# A nanobody against an archaeal isochorismatase-like protein

The starting design is a nanobody that lies across loops and a strand of an isochorismatase-like domain-containing protein from a Thermoplasmata archaeon.

Target: MVEIQESSFGSITVRGRRYNHDVWILADGSVEERKGGYHMFLEAEVQTLIKKGTEVIVVGTGTSGCVEIDPSAEQLARARGIEIVCDITPRAVEEYNRLTSKGKKVAAAFHVTC

Starting design: QVQLVESGGGSAQPGGSLRLSCAVSGSLPSLLRMGWFRQAPGKQRELVARIDKADGSTNYADSVKGRFTISRDNGWNTVYLQSNSLKPEDSAVYYCNVRDYDEALRRQINYWGQGTQVTVSS

A model of the two together, with the target as the first chain:
């Protein structure tokens, strides 16, 4: 079964539980509320998401792609050998499910609105 | 080898104007949008203005609506920011940003310029 069943404007369903806010998913699968960045994906978020042996960070930028990746976030991820994969949230969900199905240690940030 | 080169920054008096330009070179096979961001010391980088290629729609930060205008040339090789009625709070480094889609990697790619300083005297 896929890890993320659904995303729609304003919500995302992870392992059967619906969240009506932005989420972080850590590499161990735990889900937290995403805070602090809004429409910028920040270096501080990478510091949170690289815990637990992360290999890849997936960033869902919203249904219209409003989130930008701050260059400092990319720099930190690159310094740690971690790839950031970003796309609009519907496609980022597909990529998250694909990577986790292949056994990758994936962390994520999903913006669920615009 | 995408390169973004900003120009047009500098000093202005309150109420003045500056026109920023960003020359974009290299291959952008699936260009999605171009835009301007800015960052003042100690602050988070923020959107100033964005223009989408698919429909030409624009989006502006509330703080610049009615004062700043984003535009581009017909070939999408240059994006401009006409910055009128400048205020001291507009002082920041302004960055050009281009978003492209990489079909082979199935992901969005962002390119950033080096930035150009805008300083509005208080």
């Amino acid at each position: 079964m896929v890890e993320i069943q659904e995303s729609s404007f304003g919500s995302i369903t992870v392992r059967g539980r619906r969240y009506n806010h932005d989420v972080w998913i850590l590499a161990d699968g735990s889900v937290e509320e995403r805070k602090g960045g809004y429409h910028m994906f920040l270096e501080a978020e990478v510091q949170t998401l690289i815990k637990k042996g992360t290999e890849v960070i997936v960033v869902g930028t919203g249904t219209s792609g409003c989130v930008e990746i701050d260059p400092s976030a990319e720099q930190l991820a690159r310094a740690r050998g971690i790839e950031i994969v970003c796309d609009i949230t519907p496609r980022a969900v597909e990529e998250y499910n694909r990577l986790t199905s292949k056994g990758k240690k994936v962390a994520a940030a999903f913006h669920v609105t615009c | 080898q995408v390169q973004l080169v900003e120009s047009g920054g500098g000093s202005a008096q309150p109420g003045g104007s500056l026109r920023l330009s960003c020359a974009v070179s290299g291959s952008l096979p699936s260009l999605l949008r171009m835009g301007w961001f800015r960052q003042a010391p100690g602050k988070q980088r923020e959107l100033v203005a964005r223009i989408d290629k698919a429909d030409g729609s624009t989006n502006y930060a509330d703080s610049v609506k009615g004062r700043f205008t984003i535009s581009r040339d017909n070939g999408w090789n240059t994006v401009y920011l006409q910055s009128n009625s400048l205020k001291p709070e507009d002082s920041a480094v302004y960055y050009c940003n281009v978003r492209d889609y990489d079909e082979a990697l199935r992901r969005q790619i962002n390119y950033w310029g080096q930035g150009t300083q805008v300083t509005v005297s208080s």

All structures and binding outcomes here are computed by a prediction model, not measured. Numbering is sequential along each chain, not by an antibody scheme.

The binder's Arg33 (CDR1) and Arg99 (CDR3) hydrogen-bond to backbone in the target's Ser64–Glu68 loop, and Arg99 also pairs with the target's Glu68. Further along CDR3, Arg107 and Gln108 meet the target's Glu83–Asp87 strand. Framework residues Phe37, Gln44, Arg45 and Trp112 cover a patch that includes the target's Met40, Leu42, Glu68 and Pro71.

## The loop around the target's Gly65

With lysine in place of Asn97, phenylalanine in place of Arg99 and lysine in place of Arg107, predicted binding appears greatly diminished. No reliable pose emerges. Asn97 only grazes the target, but phenylalanine cannot supply Arg99's hydrogen bonds or charge, and lysine may not reproduce Arg107's salt bridge to the target's Glu83.

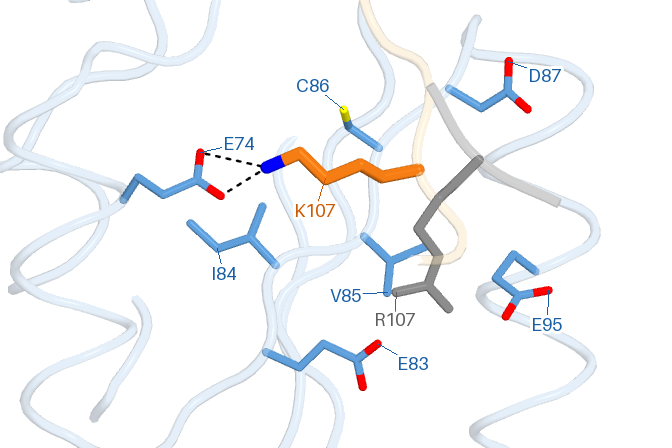
Lysine in place of Arg107 near the target's Glu83 and Val85, with the old side chain gray, the new one orange and target residues blue. In every panel, a dashed line is a polar contact in that particular model; the text goes by what most predictions agree on, which may be fewer bonds.

If threonine replaces Arg50 (CDR2), tyrosine Arg99 and serine Tyr101, the target is expected to find a much looser partner. The model cannot place this variant confidently. Arg50 and Tyr101 make only glancing contacts, so I suspect the loss of Arg99, though it is not isolated.

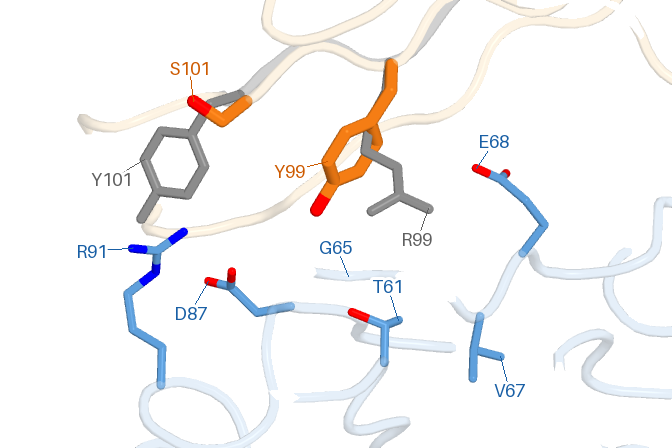
Tyrosine in place of Arg99 and serine in place of Tyr101, laid onto the earlier pose, with the target's Gly65, Glu68 and Asp87.

The effect of asparagine in place of Arg99, glutamate in place of Tyr101 and isoleucine in place of Gln108 is predicted to be far weaker binding. The pose is again uncertain. Asparagine lacks the reach and charge of arginine, and the glutamate would sit near the target's Asp87, so either could contribute.

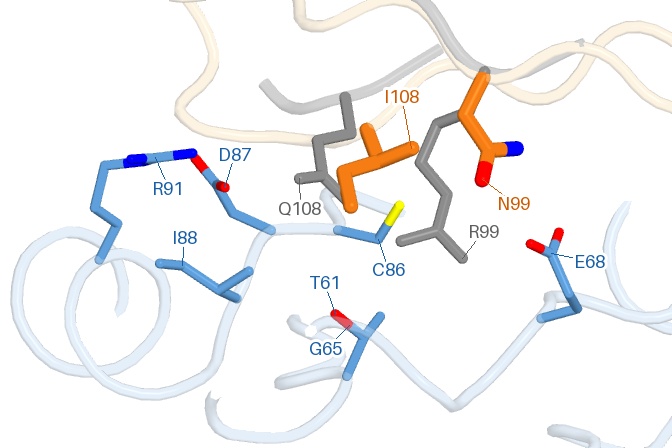
Isoleucine in place of Gln108 and asparagine in place of Arg99, laid onto the earlier pose, with the target's Gly65, Glu68 and Cys86.

With phenylalanine alone in place of Arg33, the working design is predicted to remain by far the better binder. The variant has no dependable pose. Arg33 hydrogen-bonds to the backbone of the target's Ser64 and Gly65, which presumably needs a donor that a phenyl ring cannot offer.

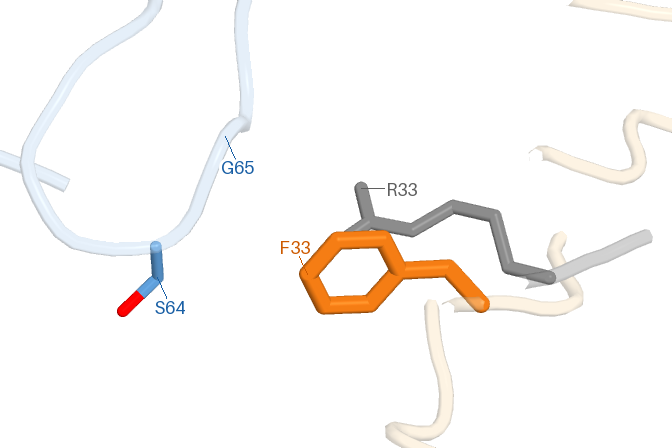
Phenylalanine in place of Arg33, with the target's Ser64 and Gly65.

## CDR3 along the strand and helix

For arginine in place of Tyr101, the model expects binding to rise sharply. Tyrosine merely brushes the target's Asp87 and Arg91, whereas arginine forms a salt bridge with Asp87 and rests against Arg91. The binder's Glu103 now pairs with Arg91, perhaps offsetting the like charges, and its Arg106 settles against the target's helical Glu95 and Arg98. This variant becomes the working design.

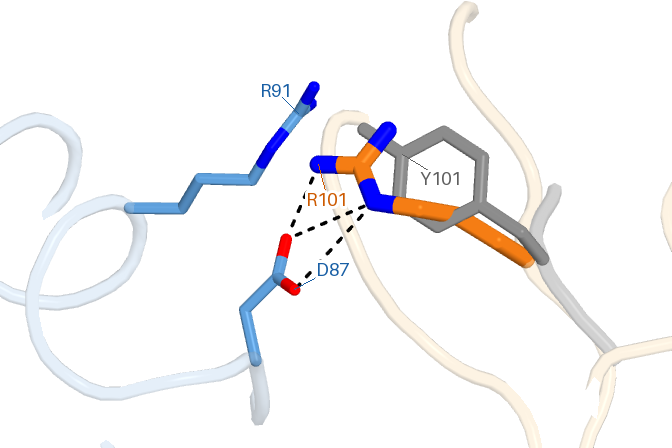
Arginine in place of Tyr101, with the target's Asp87 and Arg91.

In the presence of leucine in place of Arg33, methionine in place of Arg101 and histidine in place of Arg107, modelled binding drops steeply. No convincing complex forms. The substitutions strip positive charge from the loop contact and from the bridges to the target's Asp87 and Glu83, and their effects cannot be separated.

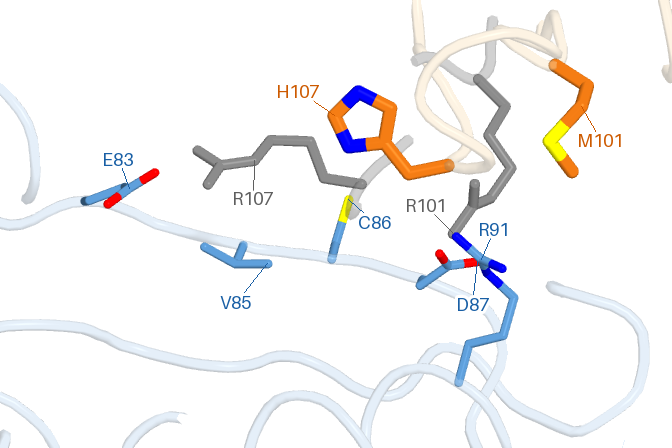
Histidine in place of Arg107 and methionine in place of Arg101, with the target's Glu83 and Asp87.

If lysine replaces Arg50, glutamate Arg107 and aspartate Asn110, the prediction is a far looser partner. The pose is unresolved. Arg50 and Asn110 hardly engage the target, while glutamate at 107 would face the target's Glu83, plausibly turning attraction into repulsion.

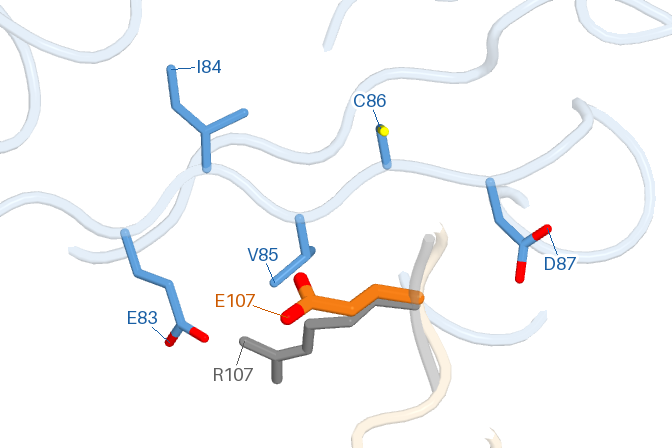
Glutamate in place of Arg107, with the target's Glu83 and Val85.

The effect of tyrosine in place of Arg107, on its own, is computed to be much weaker binding. The ring still lies against the target's Val85, but the salt bridge to Glu83 disappears. The binder's Glu103 also loses the target's Arg91, and Arg106 leaves Glu95. Packing alone seems insufficient here.

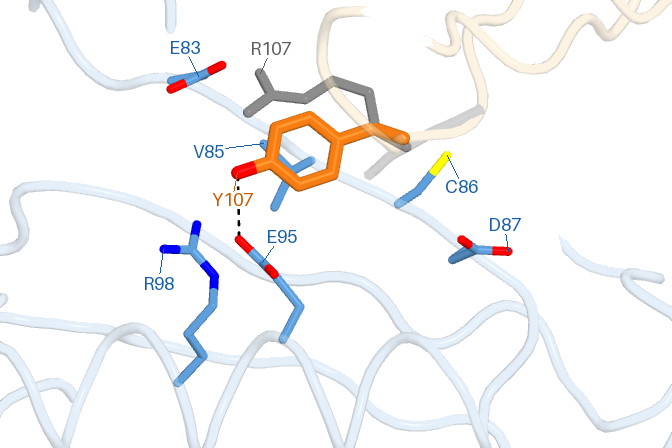
Tyrosine in place of Arg107, with the target's Glu83 and Val85.

With lysine in place of Arg101, aspartate in place of Glu103 and lysine in place of Arg106, the working design is expected to stay well ahead. Every charge is preserved, yet no trustworthy pose results. The contacts with the target's Asp87, Arg91 and helix may therefore depend on side-chain length and shape too.

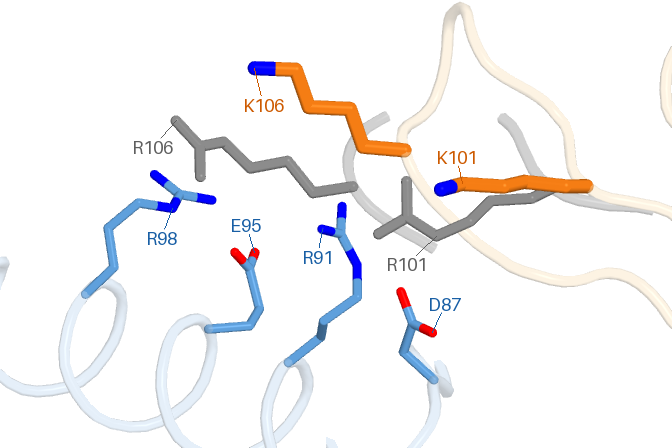
Lysines in place of Arg106 and Arg101, with the target's Asp87, Arg91, Glu95 and Arg98.

## The loop and the helix

For tyrosine in place of both Arg50 and Arg99, with serine in place of Arg106, the model expects binding to fall heavily. It finds no secure placement. Arg99's hold on the target's loop and Arg106's packing on the helix are given up together, so neither can be singled out.

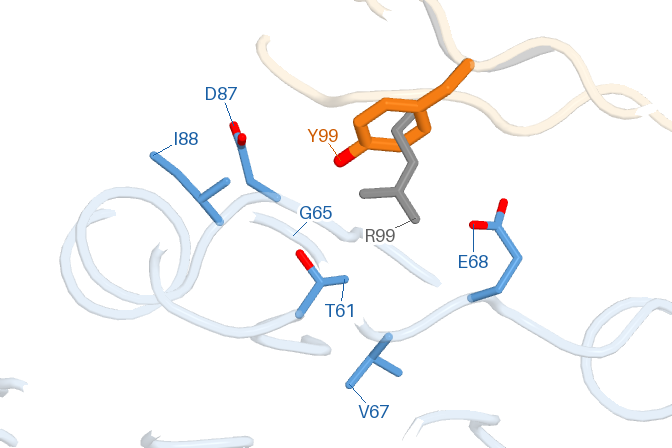
Tyrosine in place of Arg99, laid onto the earlier pose, with the target's Gly65, Val67 and Glu68.

With glutamine in place of Arg33, glycine in place of Arg99 and glutamate in place of Arg101, computed binding is severely diminished. The docking is uncertain. Both arginines that bond to the target's Gly65 are gone, and the glutamate would probably repel its Asp87.

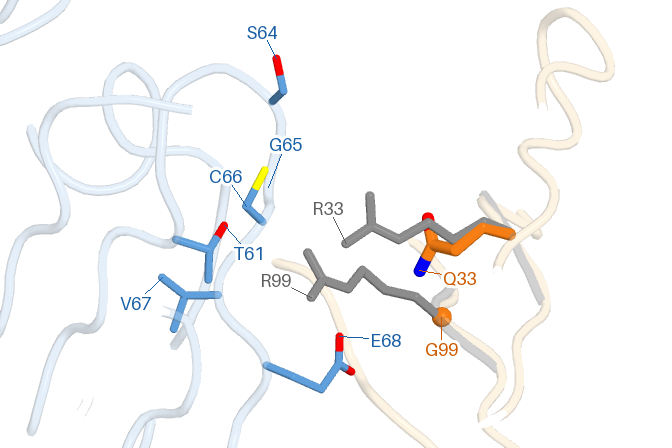
Glutamine in place of Arg33 and glycine in place of Arg99, laid onto the earlier pose, with the target's Ser64, Gly65 and Glu68.

If glycine is engineered in place of Arg106, the target should, by prediction, find a much looser partner. Packing against its Glu95 and Arg98 gives way to a faint touch on Asp87, and the binder's Glu103 loses its bridge to Arg91. In this design, Arg106 may steady that part of CDR3.

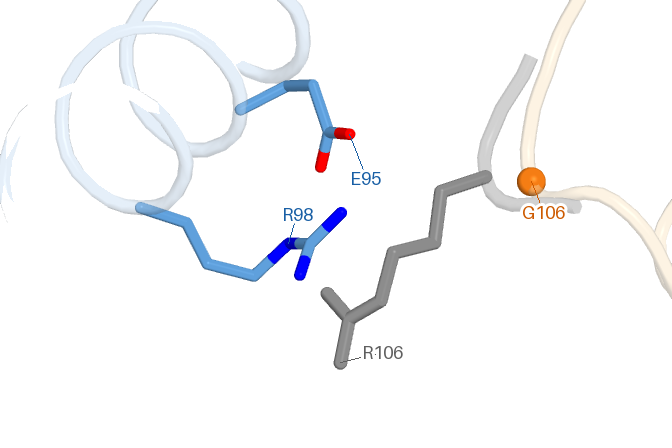
Glycine in place of Arg106, with the target's Glu95 and Arg98.

The expected effect of tyrosine in place of Arg106 is that binding gets far weaker. Like glycine, it only skims the target's Asp87, and the Glu103 bridge is lost again. Bulk alone apparently does not restore the helix contact.

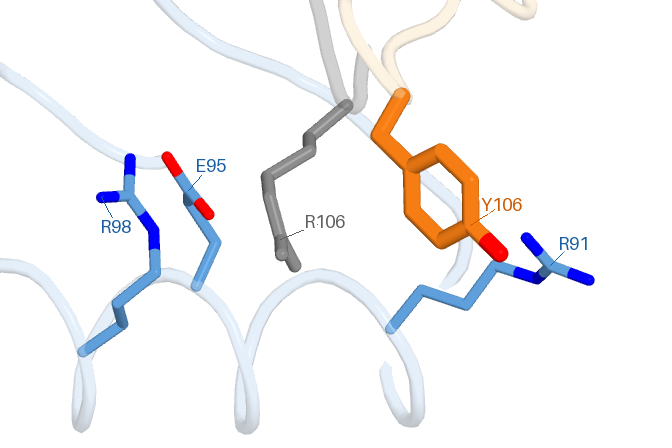
Tyrosine in place of Arg106, with the target's Arg91, Glu95 and Arg98.

## The base of CDR3 and its surroundings

If glutamate replaces Asp52, leucine Gln108 and aspartate Asn110, the working design is predicted to be outperformed. Position 52 makes no lasting contact either way. Leucine keeps the backbone hydrogen bond to the target's Cys86 and packs against Cys86 and Asp87, giving up glutamine's hydrogen bond to Asp87. Asp110 gains one to the backbone of the target's Ile69.

Elsewhere, the binder's Arg50 takes over from Arg99 in pairing with the target's Glu68, Arg106 trades packing on Glu95 for a salt bridge, and Arg33 lets go of Ser64. No single substitution can be credited, and all three carry forward into the working design.

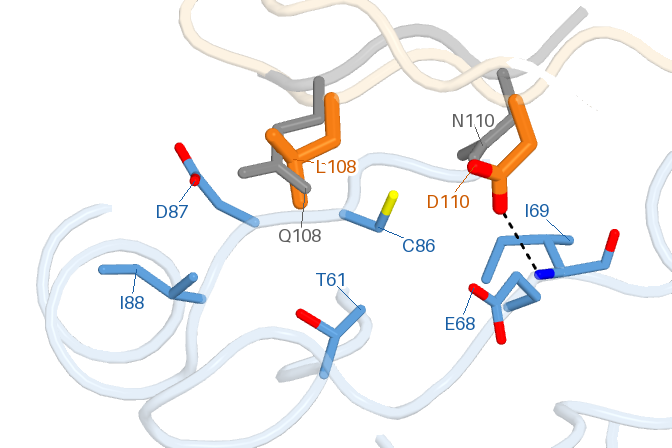
Leucine in place of Gln108 and aspartate in place of Asn110, with the target's Ile69, Cys86 and Asp87.

For arginine in place of Leu108, the model expects a large fall in binding. The contacts do not explain it: arginine keeps leucine's interactions and adds a salt bridge to the target's Asp87, while the binder's Arg99 regains Glu68.

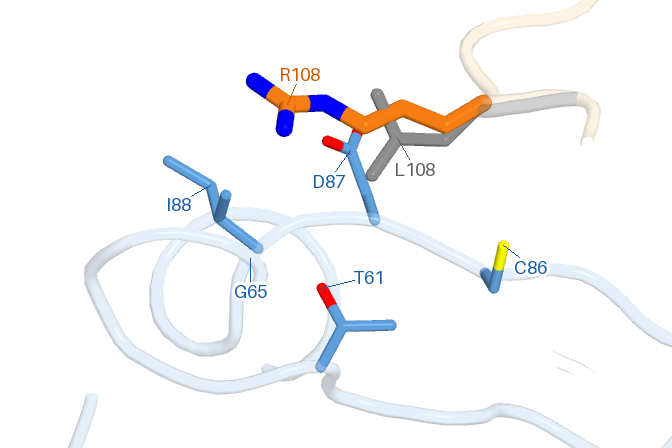
Arginine in place of Leu108, with the target's Cys86 and Asp87.

With glycine in place of Arg106, now in this working design, predicted binding appears essentially unaffected. The bridge to the target's Glu95 goes, but so does a like-charge approach to Arg98, and the binder's Trp112 picks up the target's Met40. This time Glu103 keeps its bridge, which may explain the tolerance. The working design retains Arg106.

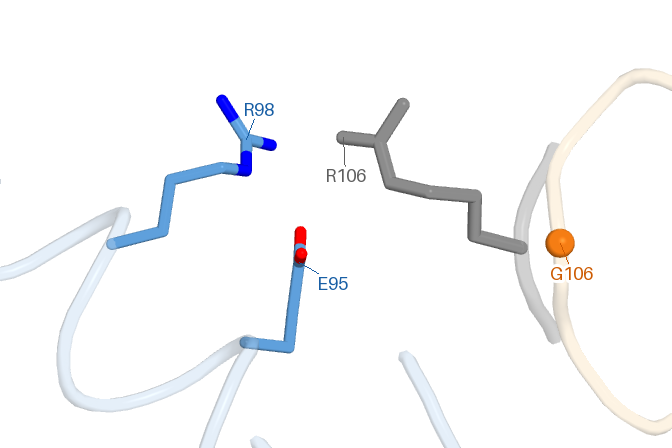
Glycine in place of Arg106, with the target's Glu95 and Arg98.

If glycine replaces Arg33, isoleucine Arg50 and alanine Leu108, the target is expected to find a far looser partner. No credible pose remains. Both arginines pair with the target's Glu68 in the working design, and alanine offers less surface to Cys86 and Asp87, so several losses may combine.

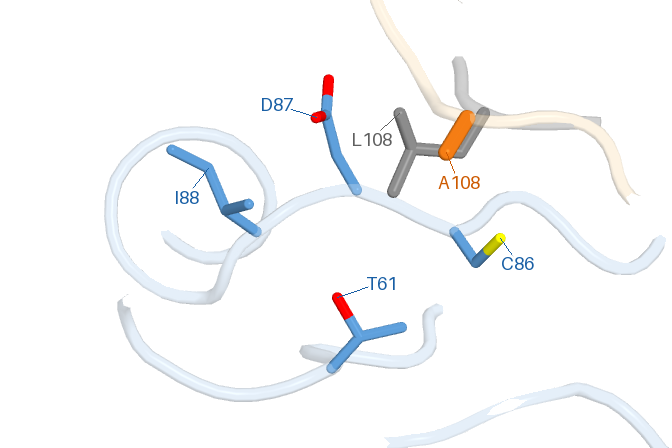
Alanine in place of Leu108, laid onto the earlier pose, with the target's Cys86 and Asp87.

## What the target wants

The best design carries Glu52, Arg101, Leu108 and Asp110. It has a confidently modelled interface and is predicted to bind far better than the start.

Final design: QVQLVESGGGSAQPGGSLRLSCAVSGSLPSLLRMGWFRQAPGKQRELVARIEKADGSTNYADSVKGRFTISRDNGWNTVYLQSNSLKPEDSAVYYCNVRDRDEALRRLIDYWGQGTQVTVSS

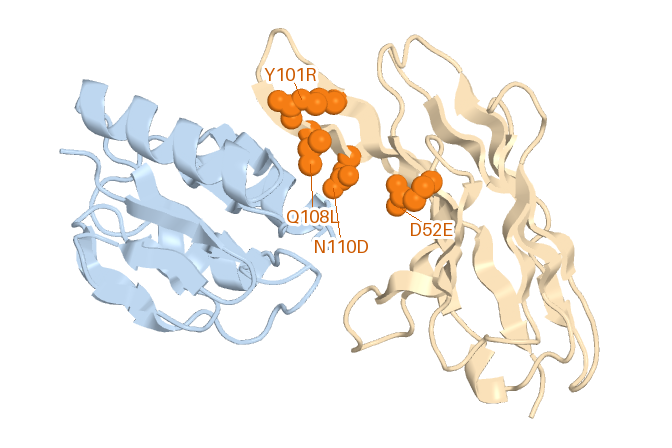
The final complex, target pale blue and binder pale orange, with side chains that differ from the start as orange spheres.

The predictions favor arginines facing the target's acidic groups and exposed backbone: binder position 33 at Gly65 and Glu68, 101 at Asp87, and 107 at Glu83. Arg99 and Arg50 also hold the loop, and Glu103 answers the target's Arg91, though none of these is changed alone. Leu108 on the strand and Asp110 at the target's Ile69 are favored as part of a set with Glu52, alongside the unchanged framework patch.

The predictions argue against the aromatic replacements tried at 33 and 107, against arginine at 108 despite its extra salt bridge, and, less directly, against acids at 101 or 107. Charge-preserving swaps across 101, 103 and 106 together also fare poorly. Arg106 is the cautious choice, since glycine is tolerated there only once Glu52, Leu108 and Asp110 are in place.